Side-chain replacements in a minibinder against a site-specific integrase

The target is a site-specific integrase from Gammaproteobacteria.

Target sequence: MPRVKILETDDVQELVNQNSAPPNGKRDCCLIMSALLWGLTMSEMSLLSLEDVMGKHGVFYRIWTLPASIAYNGIARELRTEDHLLMFLEPYMDWVVKHKFQRSNLHTYRQRKPESPFFLNDSGEGYAMSPRVKGGSDYQPRSMNDKFRKMVAKTSLQGVTPTTFRDSWVKAMYEAGCGYSDLQAVSGIRSKATLSKKVKPTERDLEAVFKTVYNRVKFPKG

Starting binder sequence: MKFKDLSDEEKLRRFFEEAKKLPPDAGSKEIQESLDKLDDGDNSPEVEAAFRKFMYKYLERKKREQ

Predicted structure:
């Protein structure tokens, strides 16, 4: 079976570099890094509200809850916003304010509507969920998927799809030392078998792990 | 005196003092919820911006102290 495509650091840097140009580079880079650092599915990216991630006084929560109502599996999960992601979230908020999108008459939430979609398109609206078939009740994140496909198309990367971003986050968390139990909690992936397939080491991954074990221990010279 | 009647400077002092009362491991959500109990009105954009700056610096300092 082919391995799941995974974004490496240089791949992510290329995505950021190729999507950073004005007028919308701040929004585009925020989309990329939020998917990769919160581990959100494209549906969750589409449905996230400003008030889910930000308090009334305009401060991003360091620990926040992805609500059950928008979670891909219907189960809420706790996520973290670290300083590295804030470096992308803050310029994105400047972009929203500059374009006057989702303005509120109140000064709370940086003068934005708390119920606003968090991620906004060029028109200042959310990325619409669309029925999978016309007239059906099964919805998919068509607009967000298309946005991510366009961002990938600006790069030299091959075989990258919107699902690659969440899969890359799952594997990166595992490689950074996140245990299965914690990974299940933050990803919402309850099936251990499914999770194992996403984090299954390649031969190269195992080589890297074995090379790090006790690698600072040296033969005493005296 | 009600919170909404305080000067901008006093509002900021109150926000900071309440944030400091929380345990060292409190996250920004717990701090925000505690402050919501103080706030009974809409604050000026200047107060909100200044508070946001204080909160980020405060949270960064607490992280370093842990």

All structures are predicted, and every statement about binding is computed from them rather than measured.

The first design carries D42E, R52Y and M55L. Of this variant and its parent, the starting binder, the parent is predicted to bind far better. In the parent, loop residue D42 hydrogen-bonds to target H107 and lies against target L106. In helix 3, R52 rests on target G58, V59 and R110, and M55 on V59. The variant has no reliable pose, so the loss cannot be traced to one replacement.

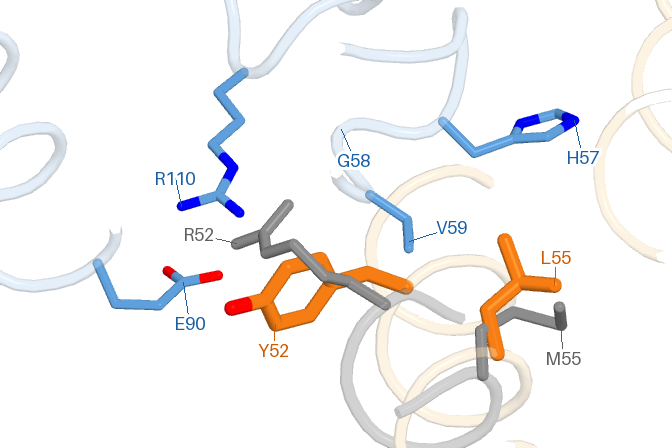
R52Y and M55L near target H57, G58, V59, E90 and R110, with old side chains gray, new ones orange and target residues blue. The close-ups each come from a single predicted structure, whose polar contacts are dashed; a bond that most other predictions lack is treated as absent in the text.

The next design combines Q32N, Y56F and K63M, which seem to hurt predicted binding severely. In the parent, Q32 of helix 2 touches target Y61, K63 forms a salt bridge with target E82, and Y56 hydrogen-bonds to target E90, R110 and the F60 backbone. Removing the tyrosine hydroxyl and the lysine charge plausibly costs these polar links, though the variant's placement is too uncertain to show it.

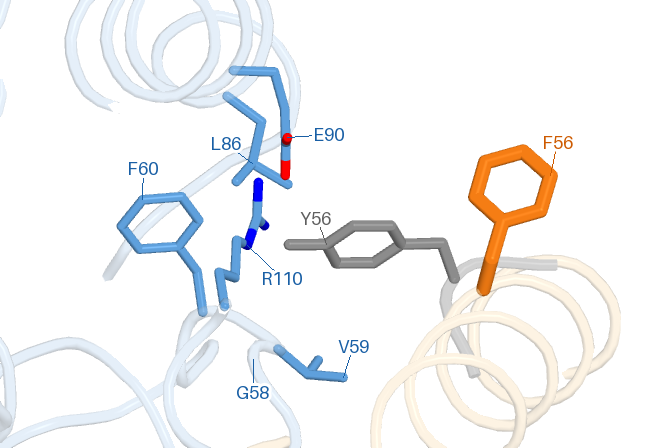
Y56F, laid onto the parent's pose, with target G58, V59, F60, L86, E90 and R110.

The binder bearing S28E and D42Q is predicted to engage the target less tightly than the parent. S28, in helix 2, hydrogen-bonds to the backbone of target R62, a close approach that may not accommodate glutamate. Glutamine lengthens and neutralizes the side chain facing target H107. No dependable pose is available to test either idea.

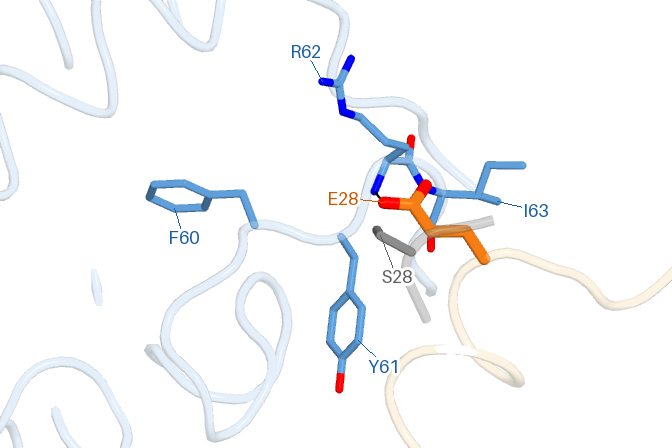
S28E beside target F60, Y61, R62 and I63.

With the single replacement K57A in helix 3, the better predicted binder is the variant, which becomes the parent. Neither lysine nor alanine makes steady contact with the target, so contacts do not explain the gain. Alanine favors helices and may steady this one.

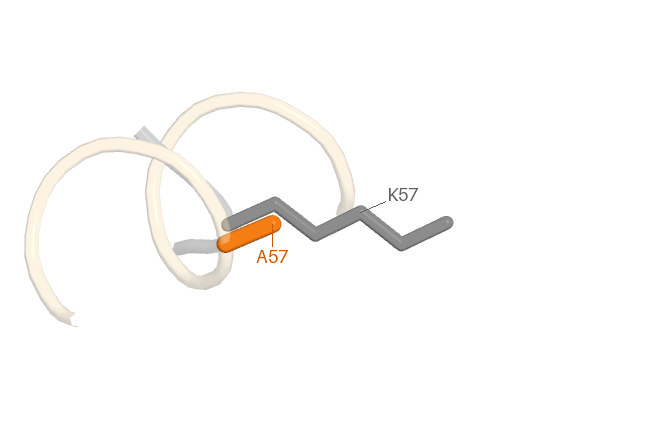
K57A, with no target residue close enough to be drawn.

L35A, K37E and M55L together seem to hurt modelled binding. In helix 2, L35 only grazes target H57, whereas A35 hydrogen-bonds to it through the backbone. Position 37 stays clear of the target, and L55 meets target V59 as methionine did. Elsewhere, the salt bridge from binder D39 to target K56 and a hydrogen bond from binder D42 to target H107 disappear, which may outweigh the new bond.

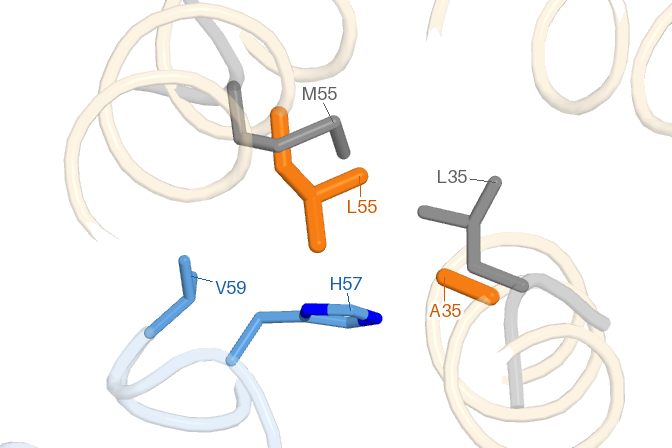
M55L and L35A with target H57 and V59.

A design bearing D39Y and P45L is expected to bind less tightly than the parent. Loop residue D39 pairs with target K56 and touches H57, but tyrosine holds neither contact, and binder D36 takes up both. At the start of helix 3, L45 keeps proline's contact with target H107 and adds Q111, while binder D42 loses its hold on target L106 and H107. A rearranged binder loop may account for the decline.

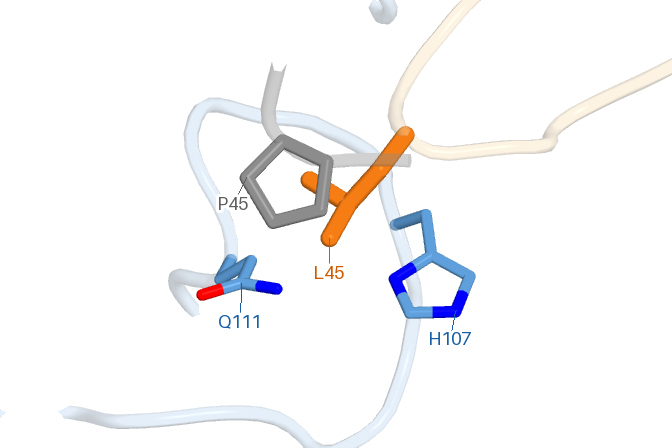
P45L with target H107 and Q111.

Between the variant with S44R, R52K and Y56D and the parent, the predictions favor the parent by a wide margin, and the variant cannot be placed with confidence. S44 only brushes target H107, but R52 and Y56 both cover target V59. Aspartate at 56 would remove the ring that lies on target V59, L86 and E90 and bring a negative charge near E90, a plausible liability.

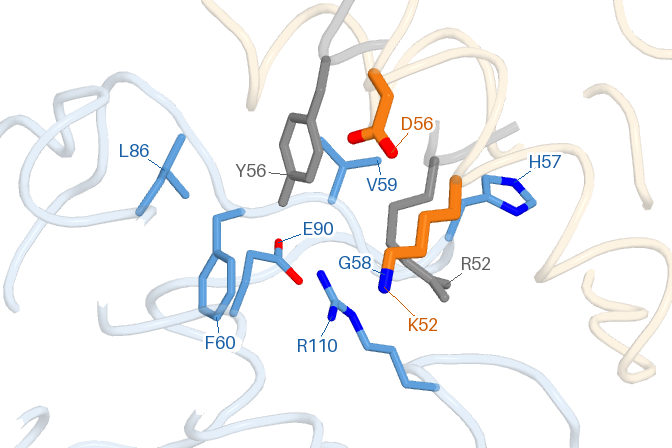
R52K and Y56D, laid onto the parent's pose, with target H57, G58, V59, F60, L86, E90 and R110.

The helix 3 replacements E48Y, F51N and R52I seem to damage predicted binding greatly. In the parent, E48 hydrogen-bonds to target H57 and touches H107, and F51 lies against H57. Changing both, along with R52, probably dismantles the surface that receives the target's 57–59 loop segment, although no trustworthy pose emerges.

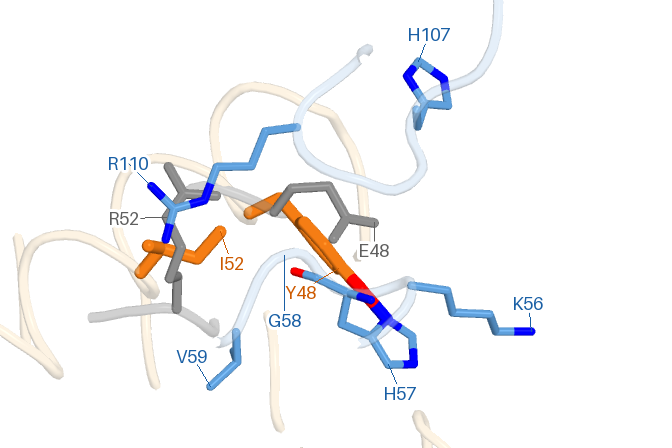
R52I and E48Y with target K56, H57, G58, V59, H107 and R110.

The binder bearing D36E and D39K is predicted to engage the target far less tightly than the parent, again without a settled pose. D36 hydrogen-bonds to target H57, and D39 forms the salt bridge with target K56. Lysine at 39 would turn that attraction into repulsion, though the longer side chain at 36 may also contribute.

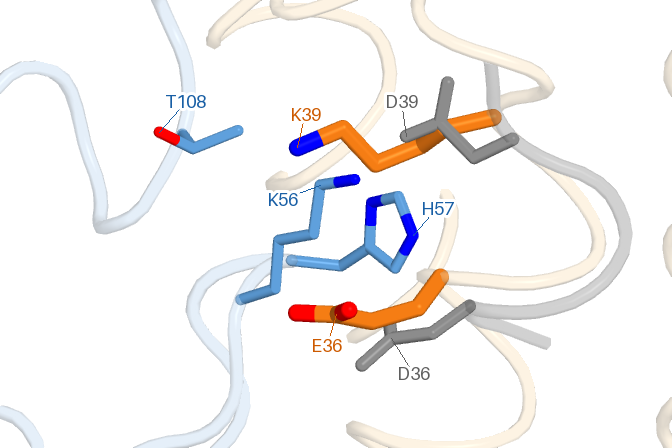
D39K and D36E, laid onto the parent's pose, with target K56, H57 and T108.

For L35A paired with V47L, the variant is by far the better predicted binder and becomes the parent. Position 35 grazes target H57 before and after, and position 47 in helix 3 makes no steady target contact. Binder E33 gains a hydrogen bond to target Y61, and binder D39 and N43 gain bonds to target H107 as D42 lets go of it. Repacking within the binder may shift these polar groups, but neither replacement can be credited alone.

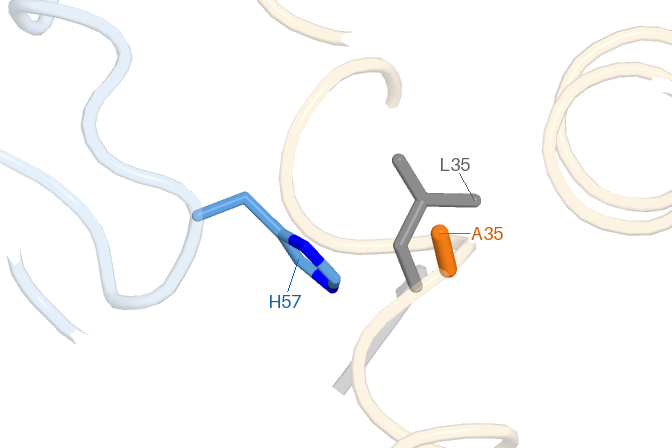
L35A beside target H57.

R13K, M55L and Y58A seem to hurt computed binding severely. Position 13 in helix 1 and position 58 in helix 3 make no steady target contact, and L55 adds target H57 to its contact with V59. Despite some gains elsewhere, binder F15 leaves target H57, and binder Q32 and E33 lose hydrogen bonds to the target's V59 backbone and Y61. Removing the large Y58 side chain may loosen the helical bundle.

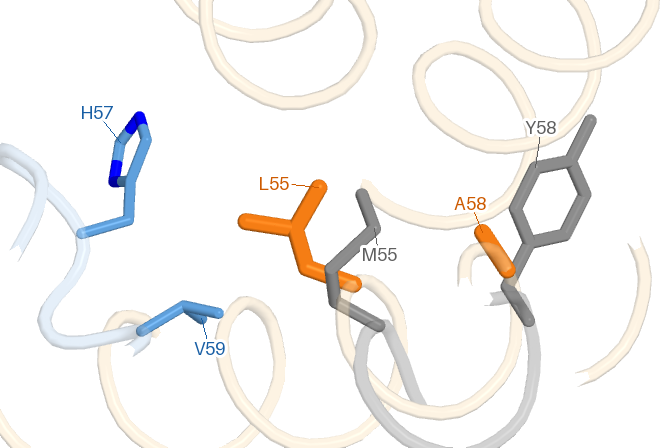
M55L and Y58A with target H57 and V59.

A binder bearing S28T, K29G and R52Q is expected to hold the target far less tightly than the parent. T28 still touches target R62. Q52 keeps arginine's packing, removes its like-charge approach to target R110 and adds a hydrogen bond to the target's H57 backbone. G29, however, gives up lysine's contact with target Y61, and the hydrogen bonds from binder Q32, E33 and D39 are lost. Glycine may destabilize helix 2, though its effect is not isolated.

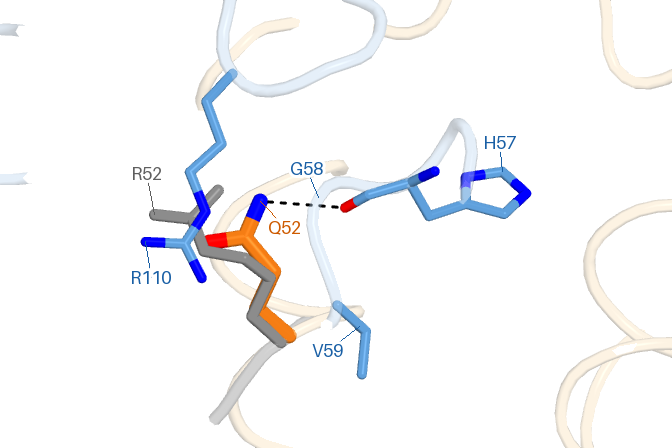
R52Q with target H57, G58, V59 and R110.

Comparing the design with A19F, S44P and M55L against the parent, the better predicted binder is the variant, and it becomes the parent. Position 19 in helix 1 stays away from the target, P44 just reaches target H107, and L55 retains target V59. Binder K29 trades target Y61 for a salt bridge with E78, and binder Q32 moves its hydrogen bonding from the target's V59 backbone to that of F60 and R62. Phenylalanine may fill out the bundle and proline stiffen the loop. M55L, present in earlier weaker designs, is evidently tolerated here.

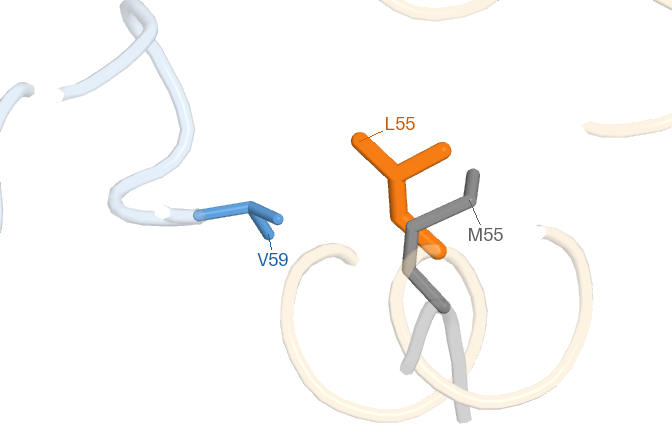
M55L against target V59.

F16E alone seems to hurt predicted binding severely. Neither residue at this helix 1 position steadily touches the target, yet binder D36 loses its packing on target Y61, and binder L38 and D40 lose their links to target K56. Exchanging an aromatic ring for a charge probably disturbs the core that positions these residues.

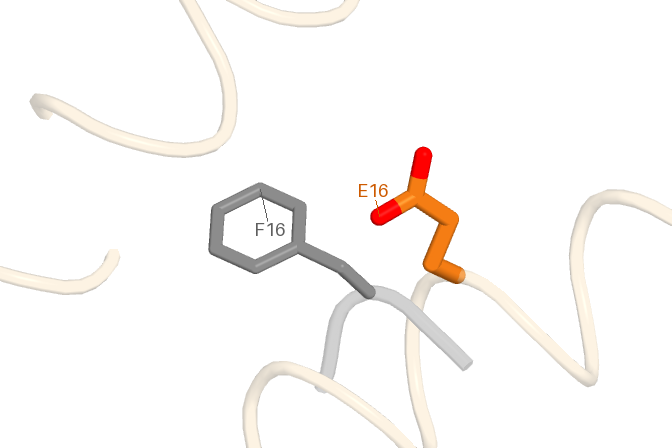
F16E, with no target residue close enough to be drawn.

The binder bearing R13K, Y58A and K62R is modelled to engage the target far less tightly than the parent. None of these positions makes steady target contact, and the only interface change is that binder L55 reaches target H57, so contacts do not explain the drop. R13K and Y58A have now appeared together in two much weaker designs, suggesting that at least one harms the fold.

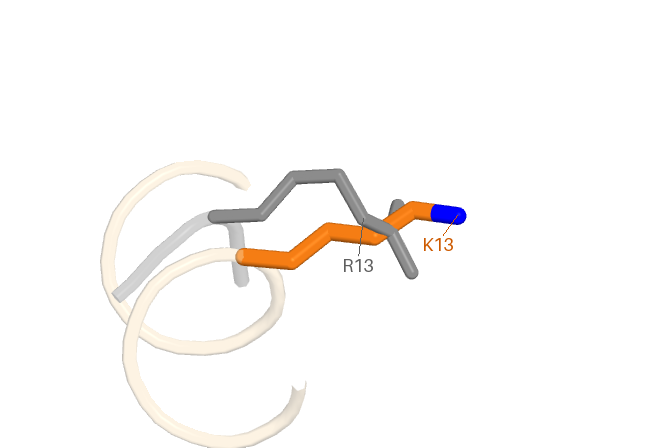
R13K, with no target residue close enough to be drawn.

With F16E, D25S and Y58A, the parent is much the better predicted binder. All three sites, including loop position 25, lack steady target contact, but binder D40 loses its hydrogen bond to target H57 and binder K63 its salt bridge with target E82. F16E is damaging by itself, so this design says little about the other two replacements.

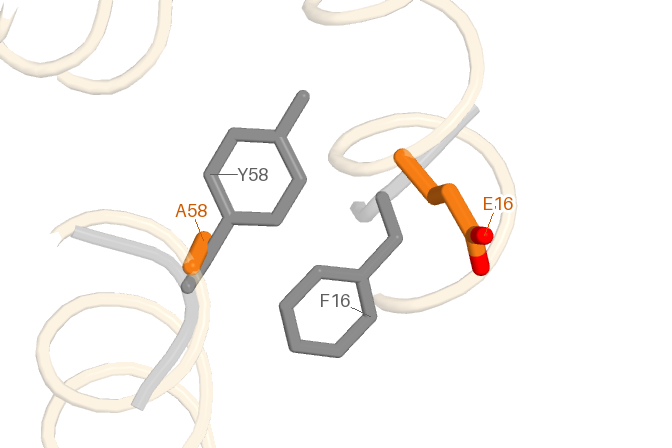
F16E and Y58A, with no target residue close enough to be drawn.

The best design overall carries A19F, L35A, S44P, V47L, M55L and K57A. Its interface is modelled with confidence, and it is predicted to bind far better than the starting binder.

Final binder sequence: MKFKDLSDEEKLRRFFEEFKKLPPDAGSKEIQESADKLDDGDNPPELEAAFRKFLYAYLERKKREQ

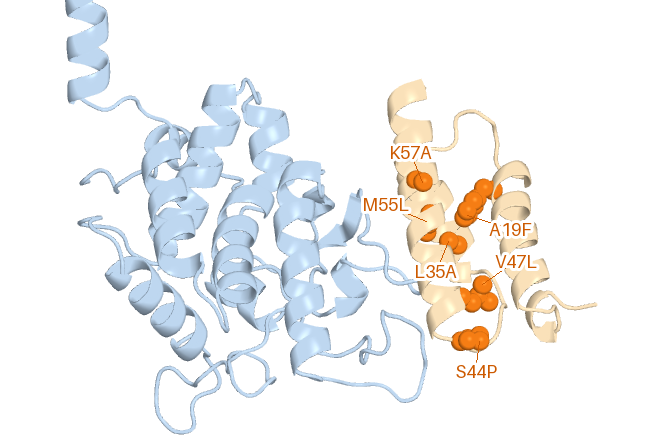
The final complex, with the target pale blue, the binder pale orange and side chains that differ from the start shown as orange spheres.

The predictions favor a binder that wraps the target's loop from K56 to R62 and also reaches H107. Target H57 takes aromatic packing from binder F15 and F51 and hydrogen bonds from D40 and E48. Target V59 takes leucine or methionine at binder 55, flanked by R52 and by Y56, whose hydroxyl can bond to target E90. Acidic residues in the binder loop suit target K56 and H107, Q32 suits the exposed target backbone at F60 and R62, and lysines at binder 29 and 63 suit target E78 and E82. Most of these preferences rest on modelled contacts and combined replacements.

The predictions disfavor glutamate at binder 16 and, less conclusively, lysine or tyrosine at 39, glycine at 29, replacement of R52 or Y56, and R13K with Y58A. The favorable designs mostly change residues with little or no target contact, which suggests keeping the contact side chains and improving the fold that presents them.